Q: What chemical problem does this site on the Solimonas acyltransferase pose?

A: Its mostly helical surface mixes greasy side chains with charged ones, so a binder must cover the former without burying the latter unpartnered. Every gain, loss and tie described here is a computed estimate, as is every structure, with nothing measured.

Q: The target sequence is: MVDARDPDAGRTGLTPPATALYGHAEYTQTALKLITRTHLRLCLFSPELDRRVWGHPGLVELLRAFALRSAHAEIRILVHRPQRIAQASHRLVELARRLPSRIRIREVSEERRSFLEEYVIGDELAVLRKRRHDDAEAQWYDHAPMEARRLRRRFDALWDESLPARELAELRI

The starting nanobody is: QVQLQESGGGLVQAGGSLRLSCAASGNLASLPYLGWYRQAPGKEREFVAAILNDGSAMYADSVKGRFTISRDNAKNTVYLQMNSLKPEDTAVYYCASILDGYWGQGTQVTVSS

Folding the sequences together gives this model.
């Protein structure tokens, strides 16, 4: 039955099937695809900001190109423990220090560290996610505006209550 | 292991065109991300264009509408068609498969006024 409260409700409301991904290589390649297709805002919830993916030199270079493509392009990142991330060099963190108005990193409150998933949202259209950030399996939603909007509202709520990750904002010595 | 070799650089008048080629020593179709970067003297290397194996392409705003990236799997080659060239396009142009860590040696493009 179609919901009459919304013109778009003529669809069944079903999210399109996700593409299952397995392993680092498929995940990283799909992250690259998501970044390539994002035009305005990329939102990343990544508890540990896994260096093998988000510190990968090629992916960081594409994030740099995205962030510089227009004055409205931005990247928002939520992490659990900036202190742990700061213990070693991290290419995305270094990039964020150089582009602080375009790439912003915030720390979730301690209570929110129970949120163990990882997800990336491109322009409220595409979603790449792991049920747990350390899982080998991930789900790719190439075009899922309902799922992307739902997850974006969750991201924004967490973002608004989170504080700047001060340990990651300092210049490298 | 893949080696990338750029060609087609040279000197051209402003408003002119050049076509850069990037030949791969391995199977080009196995490289999911292929791109062109450029570096002018005294500046950082900057992104120009990328093409994925699914045909998706991305361009820097400074070249959008003037440059076209393409691939020819039969020739194992990626191309960058550069039209309406400007003096600020002067740089060394690099072909790269960045996820796999492969970079070419670069080809010089010089655009005179």
């Amino acid at each position: 039955m179609v919901d009459a409260r919304d013109p778009d409700a003529g669809r069944t409301g079903l999210t399109p099937p996700a593409t299952a991904l397995y392993g680092h290589a498929e995940y990283t390649q799909t992250a690259l695809k998501l970044i390539t297709r994002t035009h305005l805002r990329l939102c990343l919830f990544s508890p540990e900001l896994d260096r093998r993916v988000w510190g990968h030199p090629g992916l960081v270079e594409l994030l740099r190109a995205f962030a510089l493509r227009s004055a409205h392009a931005e990247i928002r990142i939520l992490v659990h423990r900036p202190q742990r991330i700061a213990q070693a060099s991290h290419r995305l963190v270094e990039l964020a220090r150089r582009l602080p108005s375009r790439i912003r990193i915030r720390e979730v409150s301690e209570e929110r560290r129970s949120f163990l998933e990882e997800y990336v949202i491109g322009d409220e259209l595409a979603v790449l996610r792991k049920r747990r950030h350390d899982d080998a399996e991930a789900q790719w939603y190439d075009h899922a505006p309902m799922e992307a909007r739902r997850l974006r509202r969750r991201f924004d709520a967490l973002w608004d209550e989170s504080l700047p990750a001060r340990e990651l904002a300092e210049l490298r010595i | 292991q893949v080696q990338l070799q750029e060609s087609g650089g040279g000197l051209v008048q402003a408003g002119g065109s050049l076509r850069l080629s990037c030949a791969a020593s391995g199977n080009l179709a196995s490289l999911p991300y292929l791109g062109w970067y450029r570096q002018a003297p005294g500046k950082e290397r900057e992104f120009v264009a990328a093409i994925l194996n699914d045909g998706s392409a991305m361009y820097a705003d400074s070249v959008k509408g003037r440059f076209t990236i393409s691939r020819d799997n039969a020739k194992n080659t990626v191309y960058l068609q550069m039209n309406s060239l400007k003096p600020e396009d002067t740089a060394v142009y690099y072909c790269a498969s960045i996820l796999d860590g492969y970079w070419g040696q670069g080809t010089q493009v010089t655009v005179s006024s």

Does Asp54Asn, in the binder's CDR2 loop, leave it holding the target more tightly or less?

A: Less tightly, by prediction. The swap removes a negative charge, but neither design has a reliable pose, so contacts cannot explain it. Numbering runs sequentially along each chain, without an antibody scheme. Each trial builds on the reference, the best design so far, which remains the start.

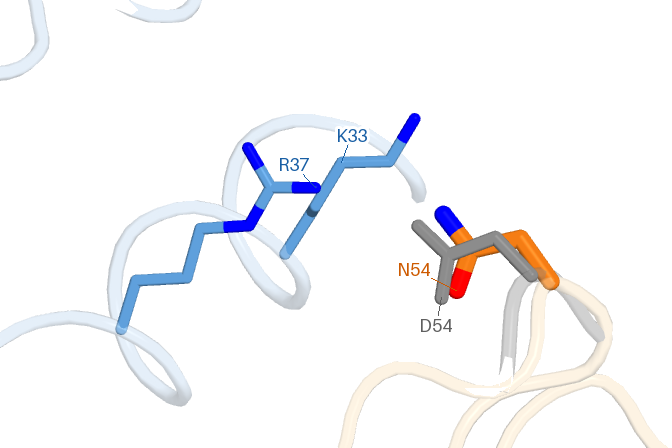
Asp54Asn with target Lys33 and Arg37, showing the old side chain in gray, the new in orange and target residues in blue. Each close-up shows one of several predicted models, with close polar atoms joined by dashes; some don't hold up in repeat predictions, and the text doesn't count them.

Q: Does Asn53Ser/Ser56Asn/Met58Lys/Ile98Leu gain or lose affinity?

A: It loses predicted affinity. Three swaps lie in CDR2 and one in CDR3, and with the pose uncertain, none can be singled out.

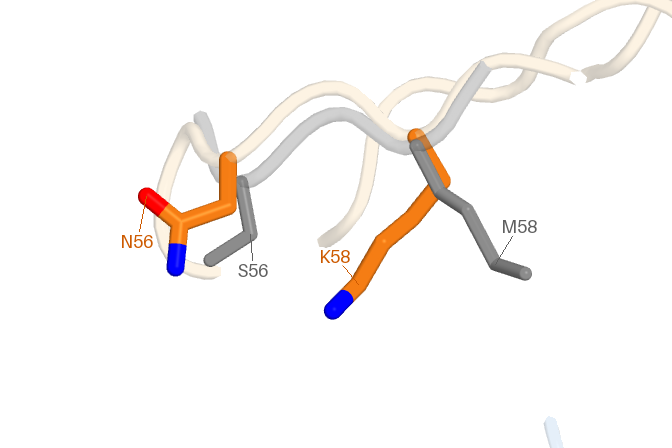
Met58Lys and Ser56Asn, with the old binder laid onto the new pose and no target residue near enough to draw.

Q: Is Ile98Phe a stronger or weaker binder?

A: Weaker, as modelled. An aromatic ring replaces a branched CDR3 side chain, and the binder still finds no definite placement.

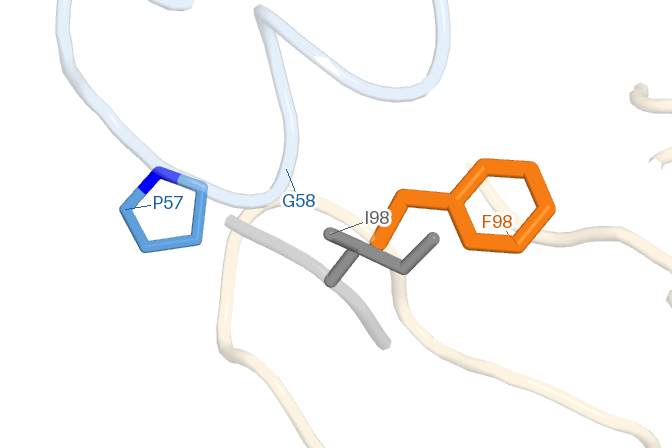
Ile98Phe with target Pro57 and Gly58.

Q: Does Asn53Ala improve the fit?

A: No, computed binding worsens. CDR2 loses a polar amide, but there are no trustworthy contacts to compare.

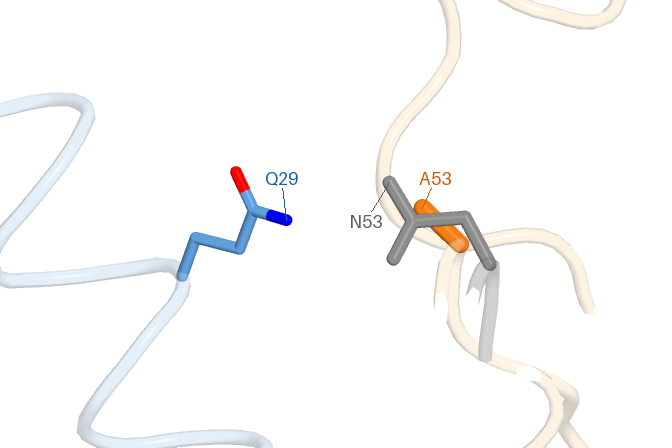
Asn53Ala with target Gln29.

Q: Should we expect Leu99Lys to help?

A: No, expect a decline. A greasy CDR3 residue becomes charged, and the binding geometry stays unresolved.

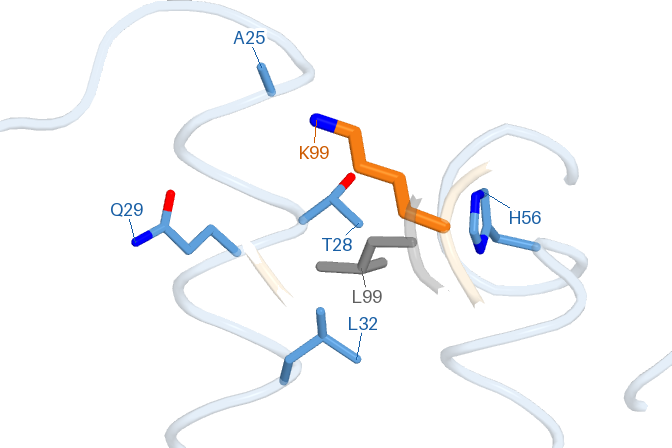
Leu99Lys with target Ala25, Thr28, Gln29, Leu32 and His56.

Q: Summarise the effect of Leu52Asn.

A: Reduced predicted binding. This CDR2 position turns from hydrophobic to polar, again without a dependable pose to interpret.

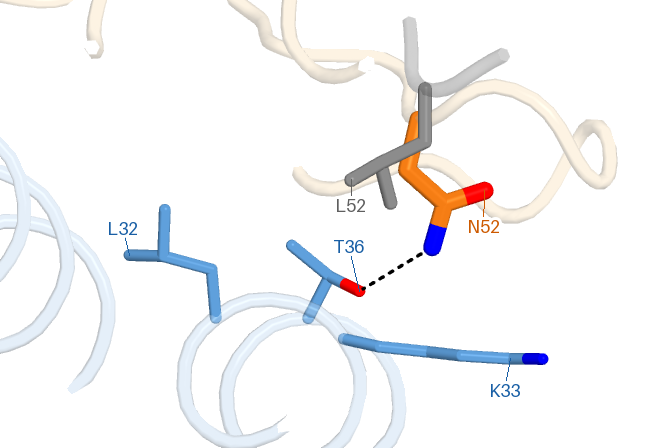
Leu52Asn with target Leu32, Lys33 and Thr36.

Q: Does Pro32Val/Leu52Glu/Ser56Asp/Ala57Gly bind better or worse?

A: Worse, in the model. CDR1 loses a rigid proline while CDR2 gains two acids and a flexible glycine. The pose remains unsettled, leaving the cause open.

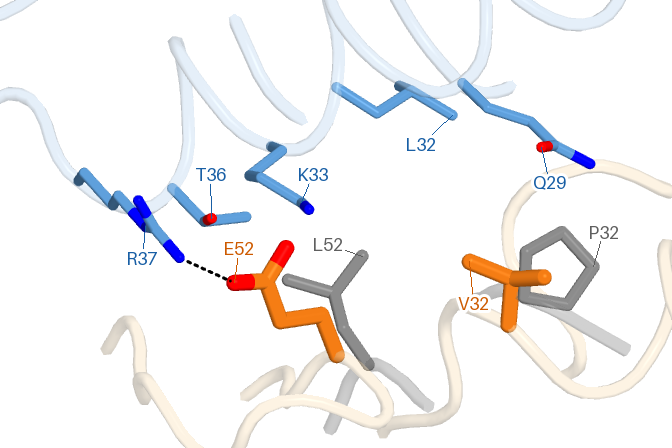
Leu52Glu and Pro32Val with target Gln29, Leu32, Lys33, Thr36 and Arg37.

Q: Does Tyr33Val gain or lose affinity?

A: It gains predicted affinity and becomes the reference. A credible pose emerges, with the binder's CDR1 Val33 resting against target Leu32. Plausibly the tyrosine is too bulky, while valine lets the two greasy surfaces meet.

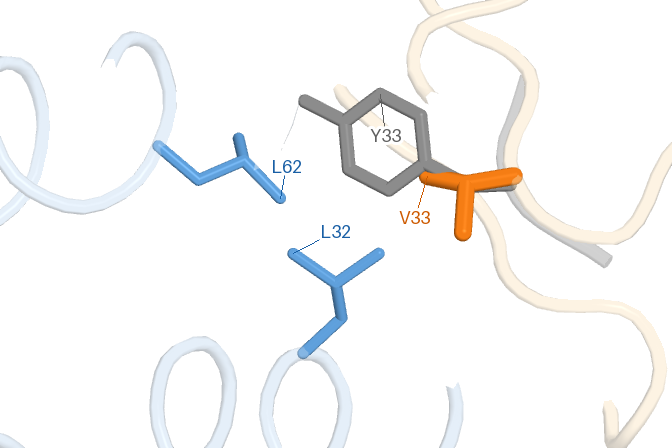
Tyr33Val with target Leu32 and Leu62.

Q: Is Tyr59Ser stronger or weaker than that reference?

A: Stronger, by prediction, so it is carried forward too. Neither side chain at this CDR2 position makes lasting contact with the target, so the gain has no direct explanation.

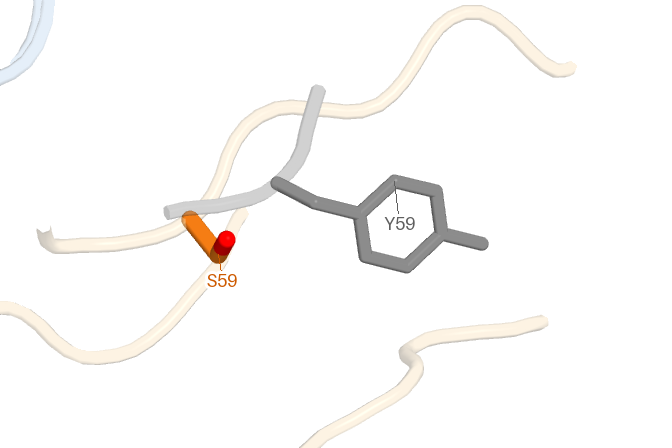
Tyr59Ser, with no target residue near enough to draw.

Q: Does Ile98Tyr improve complementarity?

A: No, modelled binding worsens. The isoleucine lies against target Gly58, and tyrosine keeps that contact while also reaching target Leu62. Touching more surface is evidently not enough here.

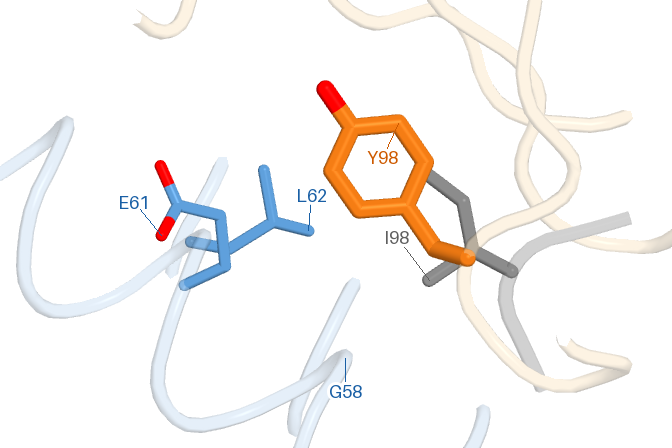
Ile98Tyr with target Gly58, Glu61 and Leu62.

Q: Should we expect Ile98Gln/Leu99Lys to help?

A: Expect no meaningful change, so the reference stands. Binder residue 98 shifts from target Gly58 to Pro57, and the lysine gives up the leucine's contacts with target Gln29, Leu32 and His56. Binder Pro32 leaves target Gln29, and binder Asp54 loses its salt bridge to target Arg37. Binder Val33 picks up target Gly58, but that hardly explains a tie after so many losses.

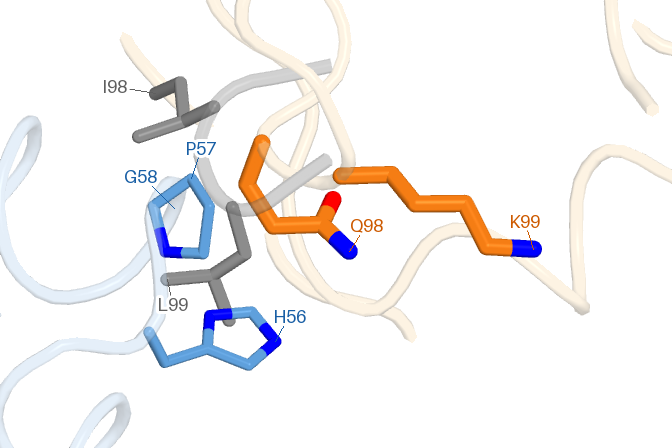
Leu99Lys and Ile98Gln with target His56, Pro57 and Gly58, the old binder laid onto the new pose.

Q: What does Ser56Pro do to binding?

A: It reduces it, as computed. Both residues only graze target Thr36 and Arg37. Proline restricts the backbone and removes its hydrogen-bond donor, so the cost may lie in CDR2's shape.

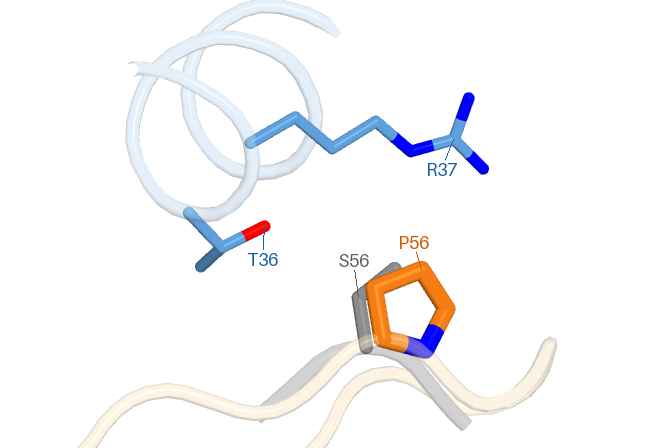
Ser56Pro with target Thr36 and Arg37.

Q: Does Ala50Asp/Asn53Tyr/Asp54Asn/Ala57Gly bind better or worse?

A: Worse, by prediction, and in a different pose. In the reference, binder Ala50 sits against target Leu62, and binder Asp54 pairs with target Lys33 and Arg37. Now the new Asp50 pairs with target Arg153, while the new Tyr53 lies against target Arg112, Phe115, Leu158 and Glu161, hydrogen-bonding to the last. Binder residues 54 and 57 merely brush the surface. Adding an acid at a greasy contact while removing one from a basic patch may disfavor the original site.

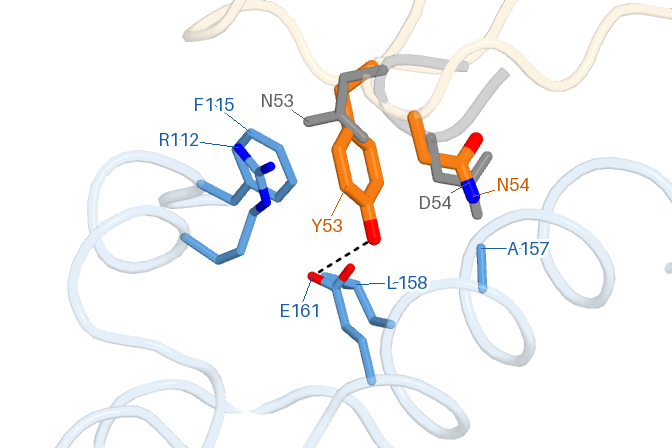
Asn53Tyr and Asp54Asn with target Arg112, Phe115, Ala157, Leu158 and Glu161, the old binder laid onto the new pose.

Q: Does Leu52Tyr/Asn53Phe/Asp54Ser/Met58Phe gain or lose affinity?

A: It loses a great deal of predicted affinity, and no reliable pose remains. In the reference, binder Leu52 meets target Lys33, binder Asp54 supplies salt bridges, and binder Met58 spreads across target Ile35, Thr36, Leu62, Ala65 and Phe66. Three added rings may crowd this surface as the charge pairing disappears, though no single swap can be blamed.

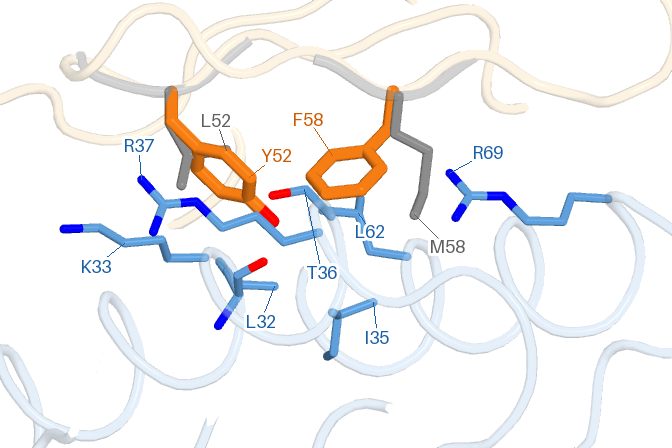
Leu52Tyr and Met58Phe with target Leu32, Lys33, Ile35, Thr36, Arg37, Leu62 and Arg69, the variant laid onto the earlier design's pose.

Q: Is Pro32Tyr/Ile98Met stronger or weaker?

A: Much stronger, as modelled, and it becomes the reference. The new Tyr32 keeps proline's contact with target Gln29 and adds a hydrogen bond to its backbone. Methionine, like isoleucine, rests on target Gly58, although binder Asp54 loses its bridge to target Lys33. The hydrogen bond and methionine's flexibility could both help, and this trial cannot separate them.

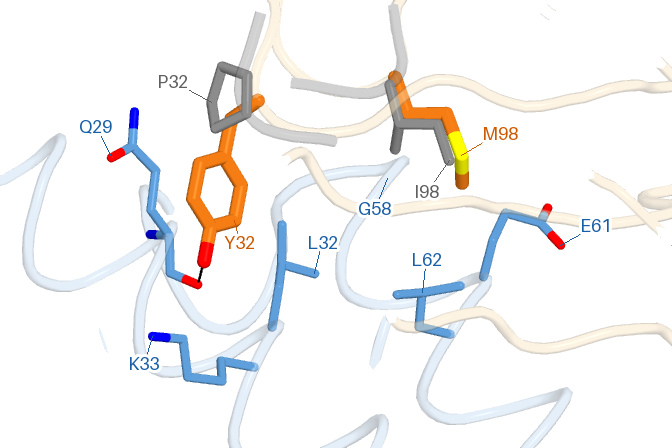
Ile98Met and Pro32Tyr with target Gln29, Leu32, Lys33, Gly58, Glu61 and Leu62.

Q: Does Met98Tyr improve the fit?

A: No, computed binding worsens sharply. The ring touches target Leu62 instead of Gly58, and binder Lys64 loses a hydrogen bond to the backbone of target Arg69. Binder Asp54 regains target Lys33, to no avail. In these surroundings, the ring may nudge the whole binder out of position.

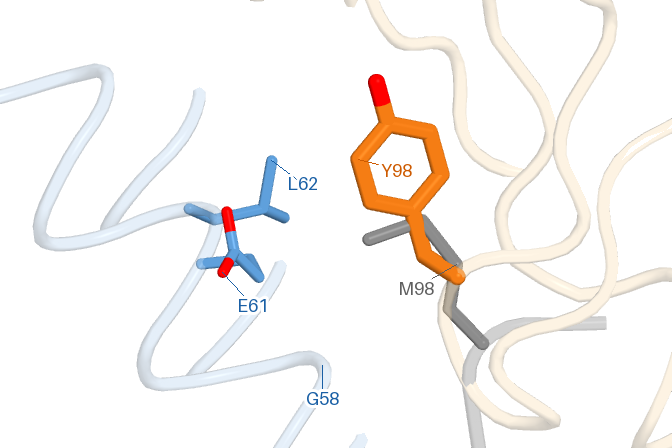
Met98Tyr with target Gly58, Glu61 and Leu62.

Q: Should we expect Leu52Val to help?

A: No, expect a steep decline. The shorter side chain keeps target Lys33 and Thr36 but no longer reaches target Leu32, and binder Tyr32 loses its hydrogen bond to target Gln29. Those losses seem to outweigh binder Asp54 pairing with target Lys33 and binder Ser56 settling against target Arg37.

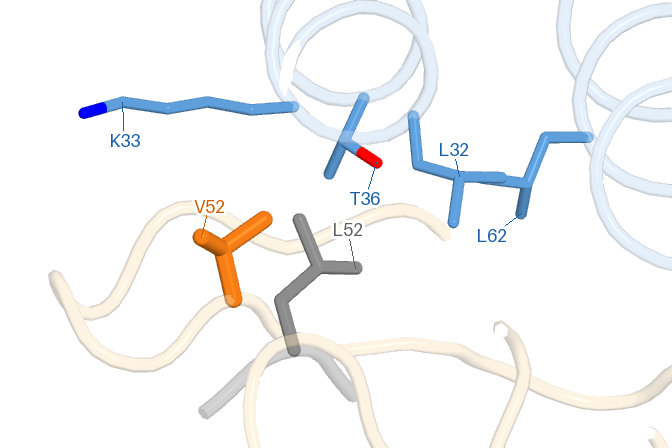
Leu52Val with target Leu32, Lys33, Thr36 and Leu62.

Q: Summarise the effect of Tyr32Pro/Leu52Val/Ser56Asp/Met98Tyr.

A: Enhanced predicted binding, making it the reference, although two of these swaps each fare far worse alone. The restored Pro32 gives up the hydrogen bond but contacts target Gln29 and Lys33. Binder Asp56 forms a salt bridge with target Arg37, where serine only skims Thr36. Binder Val52 again lets go of target Leu32, but binder Tyr98 now covers it, along with target Gly58, Glu61 and Leu62.

Elsewhere, binder Tyr37 gains a hydrogen bond to target Glu61. Binder Phe47 and Met58 leave target Leu62 and meet Arg69, with the methionine also leaving Ala65. The swaps seem to cooperate in a readjusted fit, so none earns the credit alone.

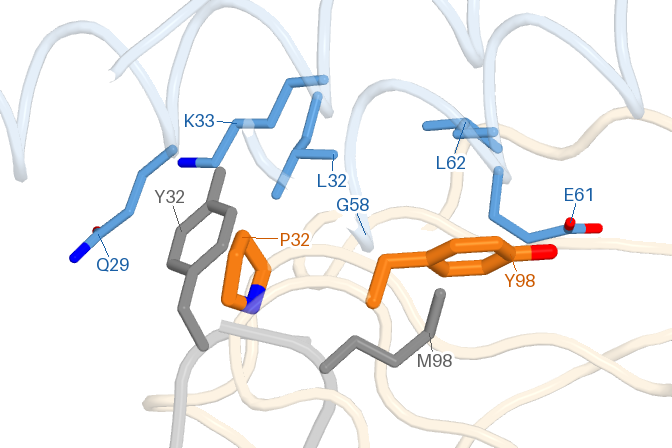
Met98Tyr and Tyr32Pro with target Gln29, Leu32, Lys33, Gly58, Glu61 and Leu62.

Q: Which design is best overall?

A: That one, with a confidently modelled interface and far better predicted binding than the start. It carries Tyr33Val/Leu52Val/Ser56Asp/Tyr59Ser/Ile98Tyr: QVQLQESGGGLVQAGGSLRLSCAASGNLASLPVLGWYRQAPGKEREFVAAIVNDGDAMSADSVKGRFTISRDNAKNTVYLQMNSLKPEDTAVYYCASYLDGYWGQGTQVTVSS

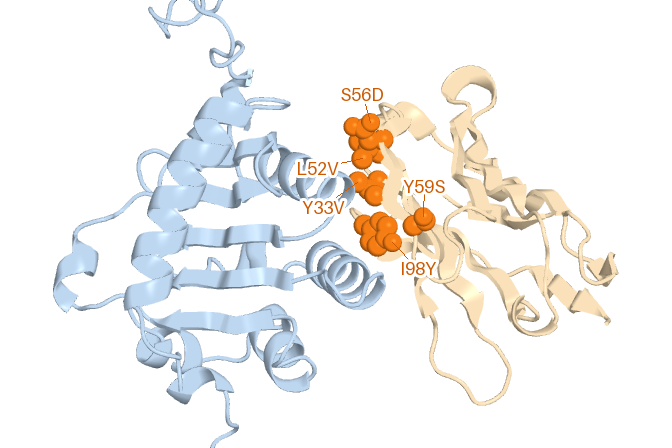
The whole final complex, with the target pale blue, the binder pale orange and side chains that differ from the start as orange spheres.

Q: What does this target want from a binder?

A: The predictions favor compact hydrophobic residues along the target helix running from Gln29 to Arg37, above all valine at binder position 33, supported by Pro32, Val52 and Leu99. An acid at binder position 56 can meet target Arg37, while a flexible methionine at 58 spans target Thr36, Phe66 and Arg69. The framework takes part too: binder Tyr37 hydrogen-bonds to target Glu61, binder Phe47 covers target Ala65 and Arg69, and binder Asp61 hydrogen-bonds to target Arg69 and Ser70. Serine is preferred to tyrosine at binder position 59, for unclear reasons.

The predictions disfavor proline at binder position 56, several added rings in CDR2, and combinations that make Leu52 polar or remove Asp54's charge. Tyrosine at binder position 98 and valine at 52 are poor bets as lone swaps, and are favored only together, alongside the binder's Pro32 and Asp56.